Interviewer: The target is a transthyretin-like family protein from Strongyloidea, or one domain of it: MLFTFVLLIAITSLTVARQQTFTATGTLQCNNKPAAGQTVQLKFTDPLLKGKVDATVKTAADGSFKISGTKRARASQKAYLWIEHNCDAKQRKSCQVMTYIPIPANYDNKVYPAGKQELSKNAYYNSCDDMDQ

The starting design is a 68-residue minibinder: GLMSKKELRKEFAKSMTEIYIMNEDSMSEEQKKEFKRMYKEKKKEIKSENFKITSEEFYEFMRELASQ

The two are predicted to dock like this:
């Protein structure tokens, strides 16, 4: 019993030690005003393009957030934040702007300070430009 | 069945972003510019009224694009 318990502990400890944890902090703004209640997602890339959201948070009243996610250490996945928002979504509430913030791979088990992010400037994709504006 | 235009637009943005992130470290500045040009060109294509695609066809197309 004690030998079996110690072996099981050693196996689970090794498995946990092989996982990578990515944590990011930051502050979101829209035109220099806090982006409060903004959903922030942490994702890992997927070579089959079927990546799943690993974690989700909402920004505080001052626009701040802290988010963490894990992946296996041997996976060649890159971590990033995905933010769907409507900052400067000019004409239609149904269109979305999409911003991503990569988390550098060397922040395994460290906190990445993404800093202040102005959503009006960091758009990767703006679906409003594809819709009738 | 066929993807709606809203669904297509959103899934295209997600897939293209993931491809970019996976390859960003291996791309020159000129390759990054070409990627962004191709992205804008394909956005126009999927916006057209005659463009129709199923979900399975879409992701198969995106995976082929990612392999380039």
């Amino acid at each position: 019993m004690l030998f079996t318990f110690v072996l099981l502990i050693a196996i689970t400890s090794l498995t946990v030690a092989r996982q990578q944890t990515f944590t990011a902090t930051g502050t979101l703004q829209c035109n220099n005003k806090p982006a409060a209640g903004q959903t922030v997602q942490l994702k890992f890339t997927d070579p089959l393009l079927k990546g799943k959201v690993d974690a989700t948070v909402k920004t505080a009243a001052d626009g701040s957030f802290k988010i963490s996610g894990t992946k296996r250490a041997r996976a060649s996945q890159k971590a990033y934040l995905w933010i769907e928002h409507n900052c400067d979504a000019k004409q239609r509430k149904s269109c979305q702007v999409m911003t991503y913030i990569p988390i550098p791979a060397n922040y395994d088990n460290k906190v990445y300070p993404a800093g202040k992010q102005e959503l009006s400037k960091n758009a990767y994709y703006n679906s409003c430009d594809d819709m009738d504006q | 069945g066929l993807m709606s235009k809203k669904e297509l637009r959103k899934e295209f943005a997600k897939s293209m972003t993931e491809i970019y992130i996976m390859n960003e470290d291996s791309m020159s500045e000129e390759q990054k510019k070409e990627f962004k040009r191709m992205y804008k060109e394909k956005k126009k294509e999927i916006k057209s009224e005659n463009f129709k695609i199923t979900s399975e066809e879409f992701y198969e197309f995106m995976r082929e694009l990612a392999s380039q």

Where do they meet?

Designer: Every structure and outcome here is a computed prediction, not a laboratory measurement. The binder's first helix lies across target strands bearing Tyr80, Trp82, Glu84, Tyr100, Tyr124 and Tyr125, beside a loop spanning Thr45 to Gly51. Its second helix reaches target Tyr125, and its third meets that loop.

Interviewer: True or false: with E18G+I21V, the binder no longer binds as well as the starting design.

Designer: True, predicted binding is far worse, with no reliable pose. In the first helix, Glu18 hydrogen-bonds to target Asp46's backbone, while Ile21 nestles among target Thr45, Lys78, Tyr80 and Tyr100. Trimming both probably sacrifices contact, and glycine may loosen the helix.

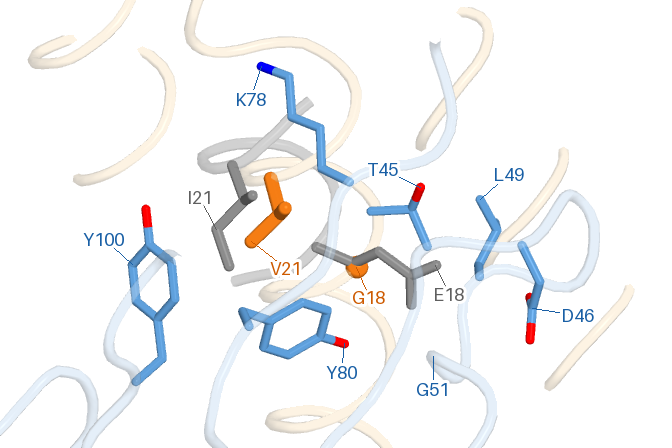
E18G+I21V near target Asp46, Tyr80 and Tyr100, with old side chains gray, new ones orange and target residues blue. Only one of the repeated predictions is pictured each time, with dashes for its possible hydrogen bonds; some don't hold up in repeat predictions, and the text doesn't count them.

Interviewer: Could R9I+I21N+Y39K+R63E give a tighter hold?

Designer: No, the modelled hold is far looser, and no convincing complex forms. Polar replacements may spoil binder Ile21's hydrophobic fit and Tyr39's contact with target Tyr125, but four simultaneous swaps obscure the cause.

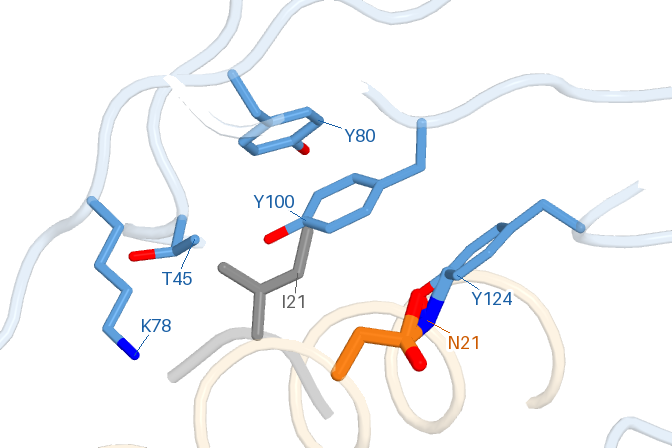
I21N among target Thr45, Lys78, Tyr80 and Tyr100.

Interviewer: True or false: K10I+E18M would favor binding.

Designer: False, it is predicted to disfavor binding. Binder Lys10 loses its salt bridge to target Glu84. Met18 still touches the target loop but loses the hydrogen bond to Asp46's backbone. Hydrophobic contact apparently cannot replace these polar links.

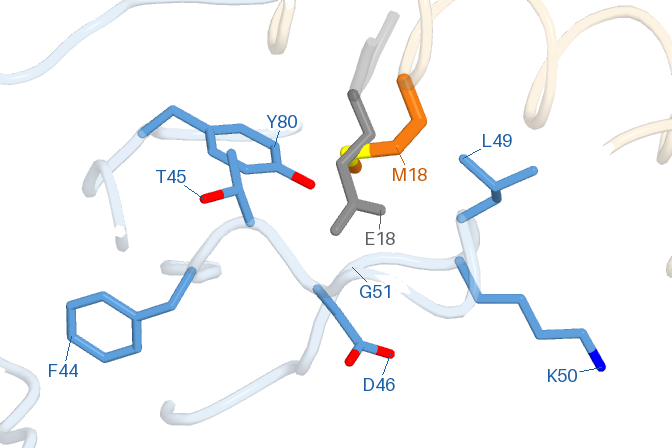
E18M beside target Thr45, Asp46, Leu49 and Tyr80.

Interviewer: Would T17A+Y39F bind better or worse?

Designer: Better, by prediction, so this candidate becomes the parent sequence, the base for further swaps. Ala17 keeps threonine's contacts with target Trp82, Tyr100 and Tyr124, and the backbones of binder Ala13 and Ala17 now hydrogen-bond to that Tyr124. Second-helix Phe39 also reaches it. Alanine may let the helix settle closer, though either swap could be responsible.

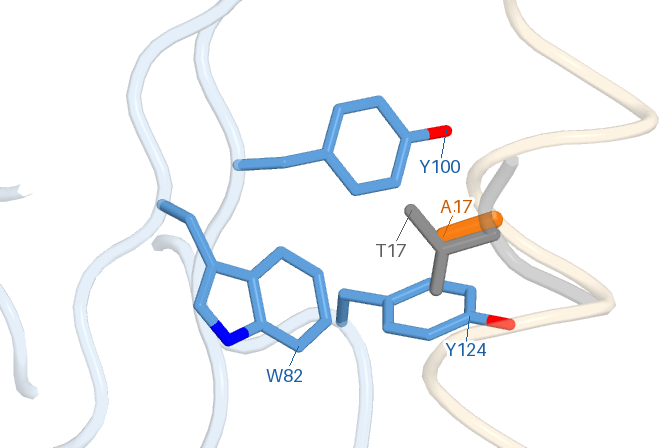
T17A against target Trp82, Tyr100 and Tyr124.

Interviewer: Can I order A17T+M22R without worrying about losing binding?

Designer: No, binding is expected to drop. Both backbone hydrogen bonds to target Tyr124 disappear, consistent with threonine crowding that spot. Binder position 22 also trades target Pro47 for Leu49, and binder Arg63 leaves target Leu48.

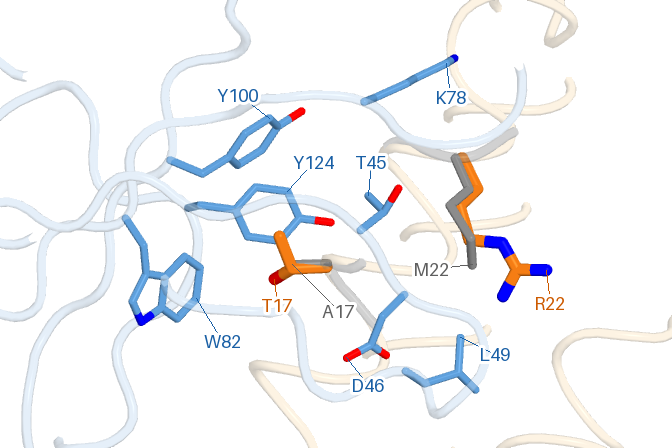
A17T+M22R near target Leu49, Lys78, Trp82 and Tyr124.

Interviewer: With K14D+D25W, would the binder hold on more firmly?

Designer: No, less firmly in the model. Binder Lys14 rests on target Trp82 and pairs with Glu84, where aspartate brings a like charge. At binder position 25, tryptophan gives up a salt bridge to target Lys78 and merely grazes it.

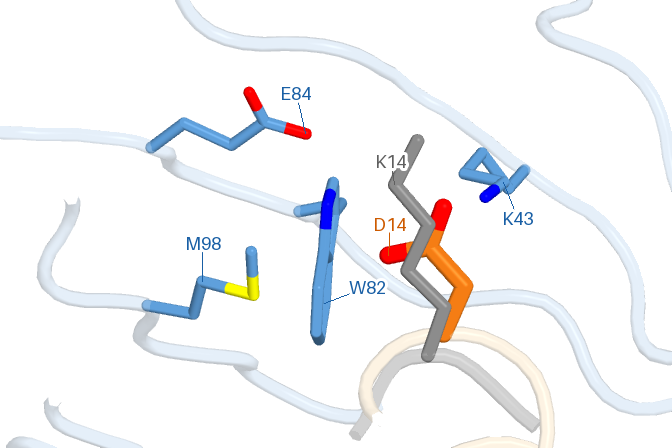
K14D beside target Trp82 and Glu84.

Interviewer: True or false: with K14E+K43R, the binder no longer matches the parent sequence.

Designer: True, computed binding weakens. Glu14 retains contact with target Trp82 but sits near its negative neighbor Glu84, suggesting repulsion again. Second-helix Arg43 keeps the salt bridge to target Asp130 while losing Tyr125.

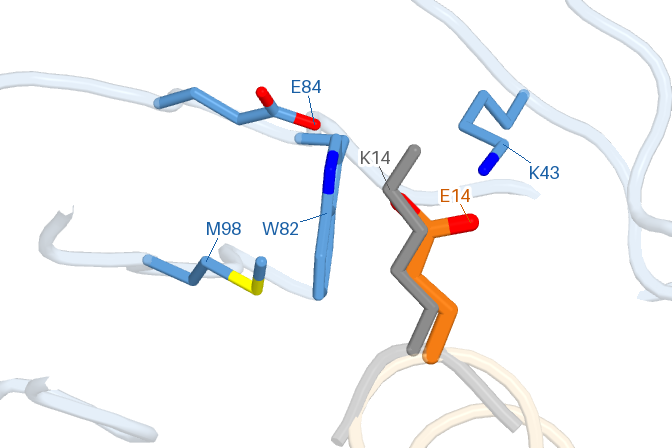
K14E beside target Trp82, Glu84 and Met98.

Interviewer: Could R9M+A17W+K43S+K47Q tighten the hold?

Designer: No, the predicted hold is much looser, without a dependable pose. Tryptophan probably cannot fit where binder Ala17 meets the target's aromatic rings. Replacing binder Lys43 and Lys47 also removes positive charge near target Asp130.

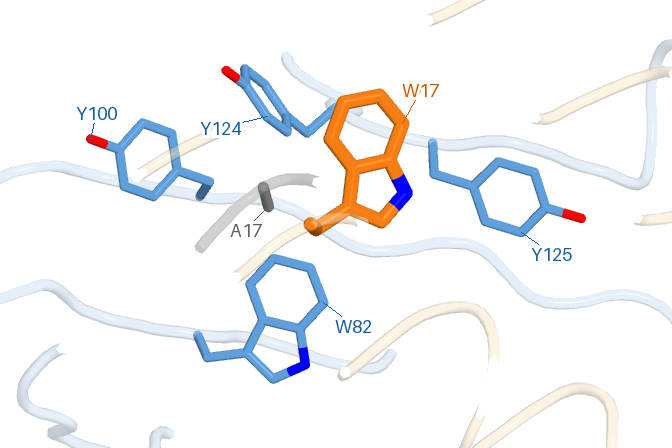
A17W among target Trp82, Tyr100, Tyr124 and Tyr125.

Interviewer: True or false: relative to the parent sequence, A13P+A17T would favor binding.

Designer: False, the model disfavors it. Pro13 adds contact with target Met98, but both backbone bonds to target Tyr124 vanish, as does binder Lys10's salt bridge. Threonine is again a suspect, though proline's role is unresolved here.

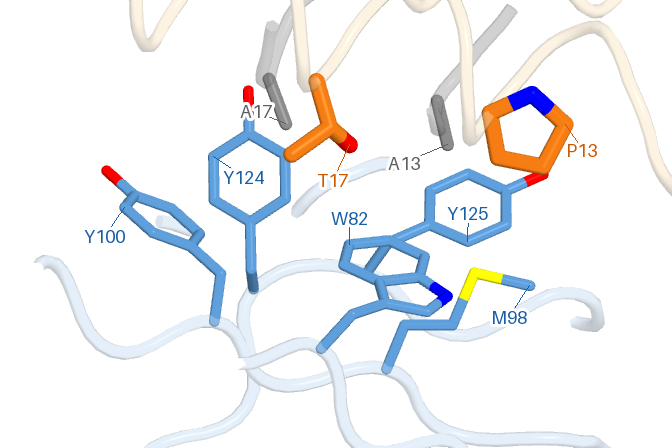
A13P+A17T near target Trp82, Met98, Tyr124 and Tyr125.

Interviewer: Would E18Q+I21V bind better or worse?

Designer: Worse, as computed. Gln18 still hydrogen-bonds to the target loop's backbone but leaves Thr45, and the shorter Val21 no longer reaches target Lys78. Even conservative swaps seem to disturb this patch.

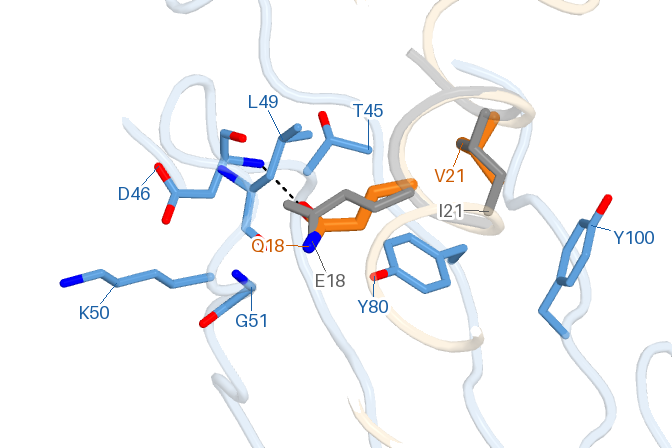
E18Q+I21V beside target Thr45, Asp46, Leu49 and Tyr80.

Interviewer: Can I order R9W+I19V and expect to keep binding?

Designer: No, predicted binding falls. Binder Arg9 leans on target Met131, which tryptophan only brushes. Val19 preserves contact with target Leu49, while binder Ala17 loses target Tyr100. Other contacts appear, so the cause is unclear.

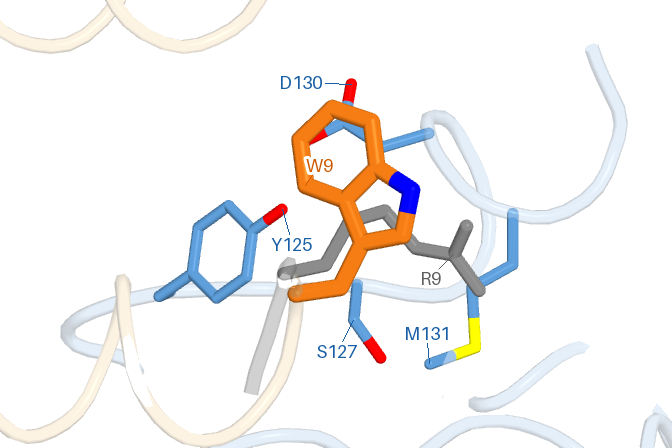
R9W near target Tyr125, Asp130 and Met131.

Interviewer: Given K10P+A17E+Y20F+M62Q, would the binder grip more firmly?

Designer: No, far less firmly by prediction, with no credible placement. Proline removes binder Lys10's salt bridge and may distort the helix, while Glu17 would push charge against the target's aromatic rings. Binder Tyr20 and Met62 make little contact beforehand.

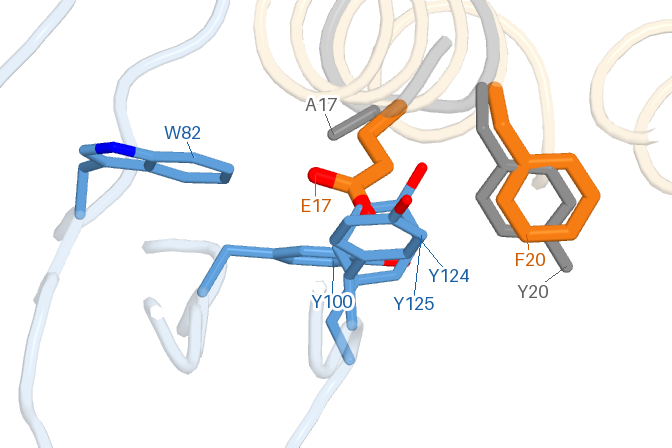
A17E+Y20F laid onto the parent sequence's pose, near target Trp82, Tyr100 and Tyr124.

Interviewer: True or false: E18L+I21M binds less well than the parent sequence.

Designer: True, far less well in the model, which finds no trustworthy pose. Leucine cannot supply binder Glu18's hydrogen bond to the target loop, and flexible methionine may fit less snugly than branched Ile21.

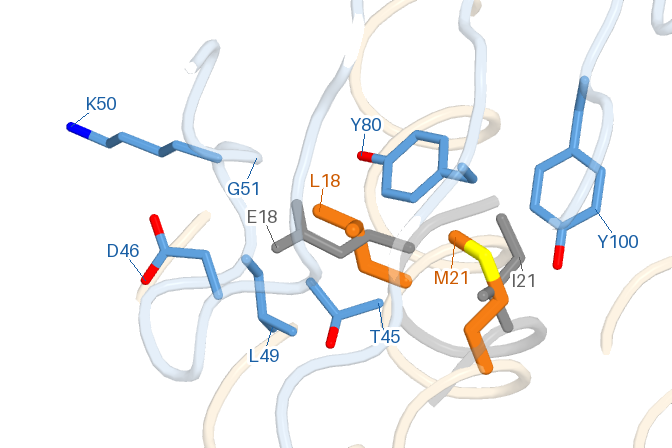
E18L+I21M near target Thr45, Asp46, Tyr80 and Tyr100.

Interviewer: Could K43R+N50D give a tighter hold?

Designer: No, the predicted hold stays similar, and the parent sequence stands. Arg43 reproduces lysine's contacts with target Tyr125 and Asp130, while binder loop position 50 has no lasting contact either way. This points toward K14E as the problem in K14E+K43R.

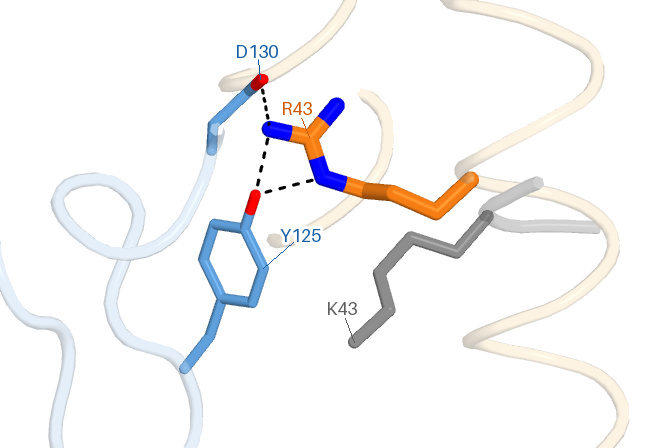
K43R beside target Tyr125 and Asp130.

Interviewer: True or false: A13P+Y20K would favor binding.

Designer: True, predicted binding improves, and both swaps join the parent sequence. Pro13 adds target Met98 and, with binder Ala17 present, keeps the backbone bond to target Tyr124. Where Tyr20 hardly reaches target Tyr100, Lys20 hydrogen-bonds to it and lies against Tyr124. Binder Glu24 also bonds to target Tyr100. These gains apparently outweigh some lost packing at binder Lys10 and Ala17.

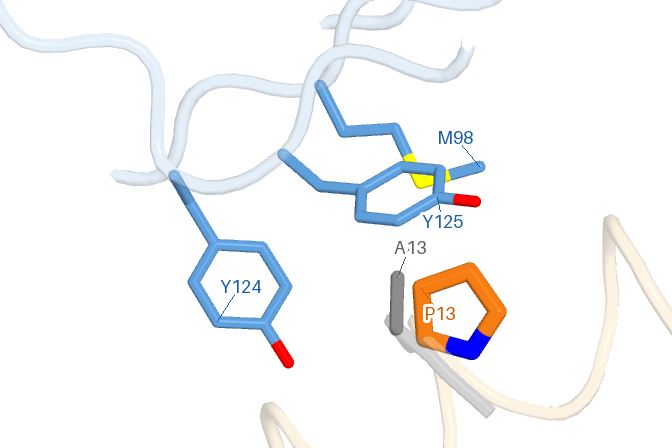
A13P against target Met98, Tyr124 and Tyr125.

Interviewer: Would S4T+K43M+E45L+A66K bind better or worse?

Designer: Better, as modelled, and all four are carried forward. Met43 trades the salt bridge with target Asp130 for contact with Tyr125, whose ring suits a nonpolar partner. Third-helix Lys66 lies against target Leu49, which alanine scarcely reaches. Binder positions 4 and 45 make no consistent contact, and no swap can be credited alone.

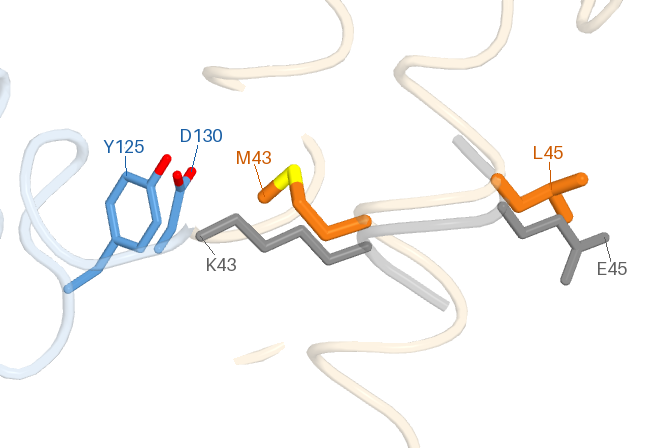
K43M+E45L, shown with target Tyr125 and Asp130.

Interviewer: Can I order K14E+A17I+R37K+N50D without risking binding?

Designer: No, expect a large drop, with no reliable complex predicted. Glu14 probably repels target Glu84, and Ile17 probably crowds target Trp82 and Tyr124. Binder positions 37 and 50 lie outside the interface.

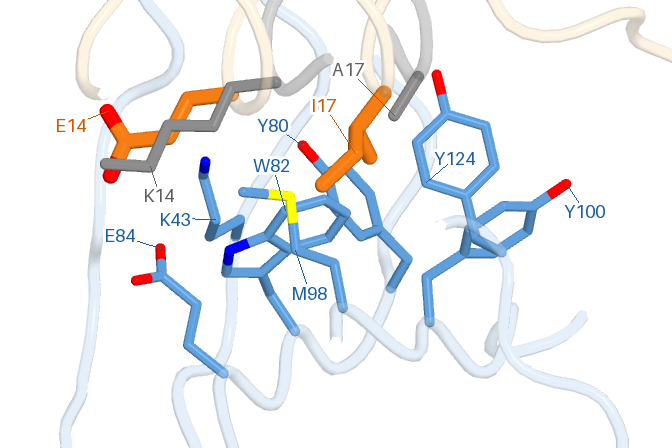
K14E+A17I laid onto the parent sequence's pose, near target Trp82, Glu84 and Tyr124.

Interviewer: With I21E+K66E, would the binder hold more firmly?

Designer: No, the computed hold is far weaker and the pose uncertain. Glu21 would put charge in a largely hydrophobic niche by target Tyr80 and Tyr100. Glu66 may also suit target Leu49 less than lysine's longer carbon chain does.

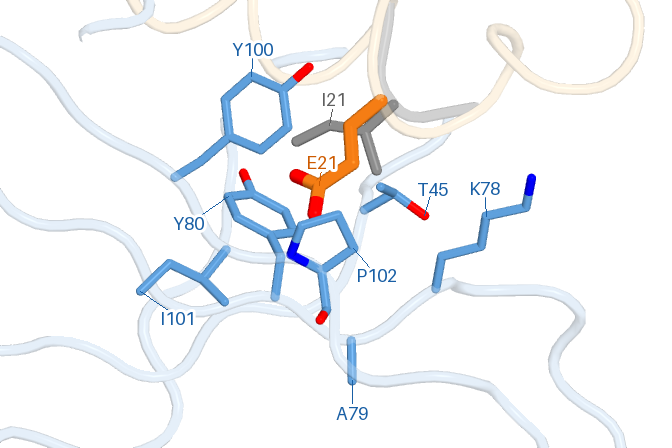
I21E laid onto the parent sequence's pose, among target Lys78, Tyr80 and Tyr100.

Interviewer: True or false: with K10Y+E18H+F39I+Y59E, the binder no longer binds as well.

Designer: True, predicted binding is far worse. Tyr10 replaces a salt bridge to target Glu84 with a hydrogen bond, and third-helix Glu59 loses tyrosine's packing against target Leu49 and Lys50. Binder His18 and Ile39 remain engaged, so the contacts only partly explain the drop.

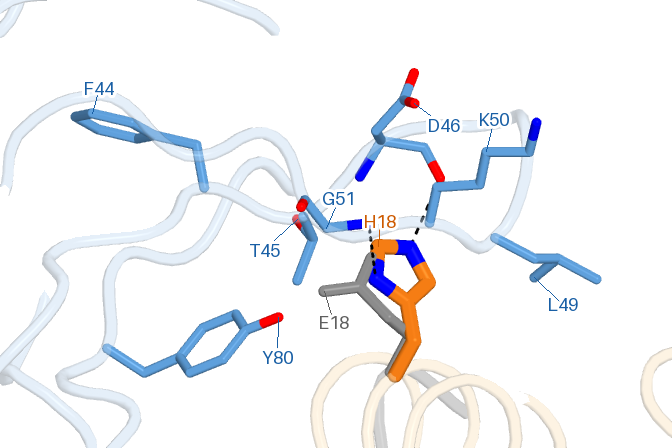
E18H beside target Thr45, Asp46, Leu49 and Gly51.

Interviewer: Which candidate comes out best overall?

Designer: The one carrying S4T+A13P+T17A+Y20K+Y39F+K43M+E45L+A66K, which has a confidently modelled interface and far better predicted binding than the start: GLMTKKELRKEFPKSMAEIKIMNEDSMSEEQKKEFKRMFKEKMKLIKSENFKITSEEFYEFMRELKSQ

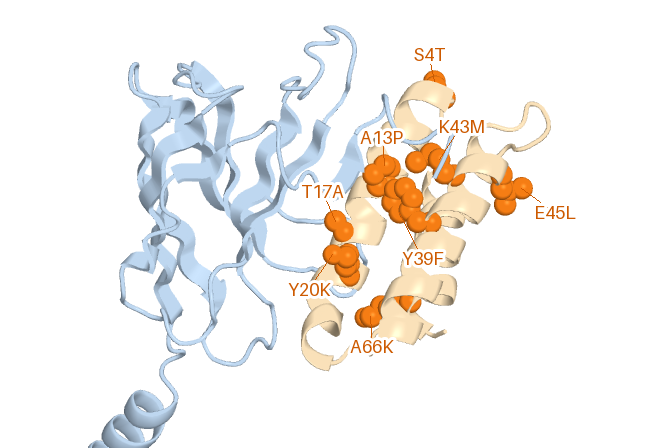
The final complex, with the target pale blue, the binder pale orange and side chains that differ from the start as orange spheres.

Interviewer: What does this target want from a binder?

Designer: The predictions favor a first helix lying close against the target's aromatic strands, with small Ala17 at the center and backbone bonds from binder positions 13 and 17 to target Tyr124. They favor branched, hydrophobic Ile21 by target Tyr80 and Tyr100, and Glu18 bonding to the target loop. Charges are best matched, with binder Lys10 and Lys14 facing target Glu84, and binder Asp25 facing target Lys78.

Around that core, they favor binder Pro13 together with Lys20, nonpolar Phe39 and Met43 against target Tyr125, and binder Ile19, Tyr59 and Lys66 around target Leu49. They disfavor larger residues at binder position 17, acids at 14, polar residues at 21, and replacing Lys10 or Glu18. Because every candidate combines swaps, each single-position preference remains an inference.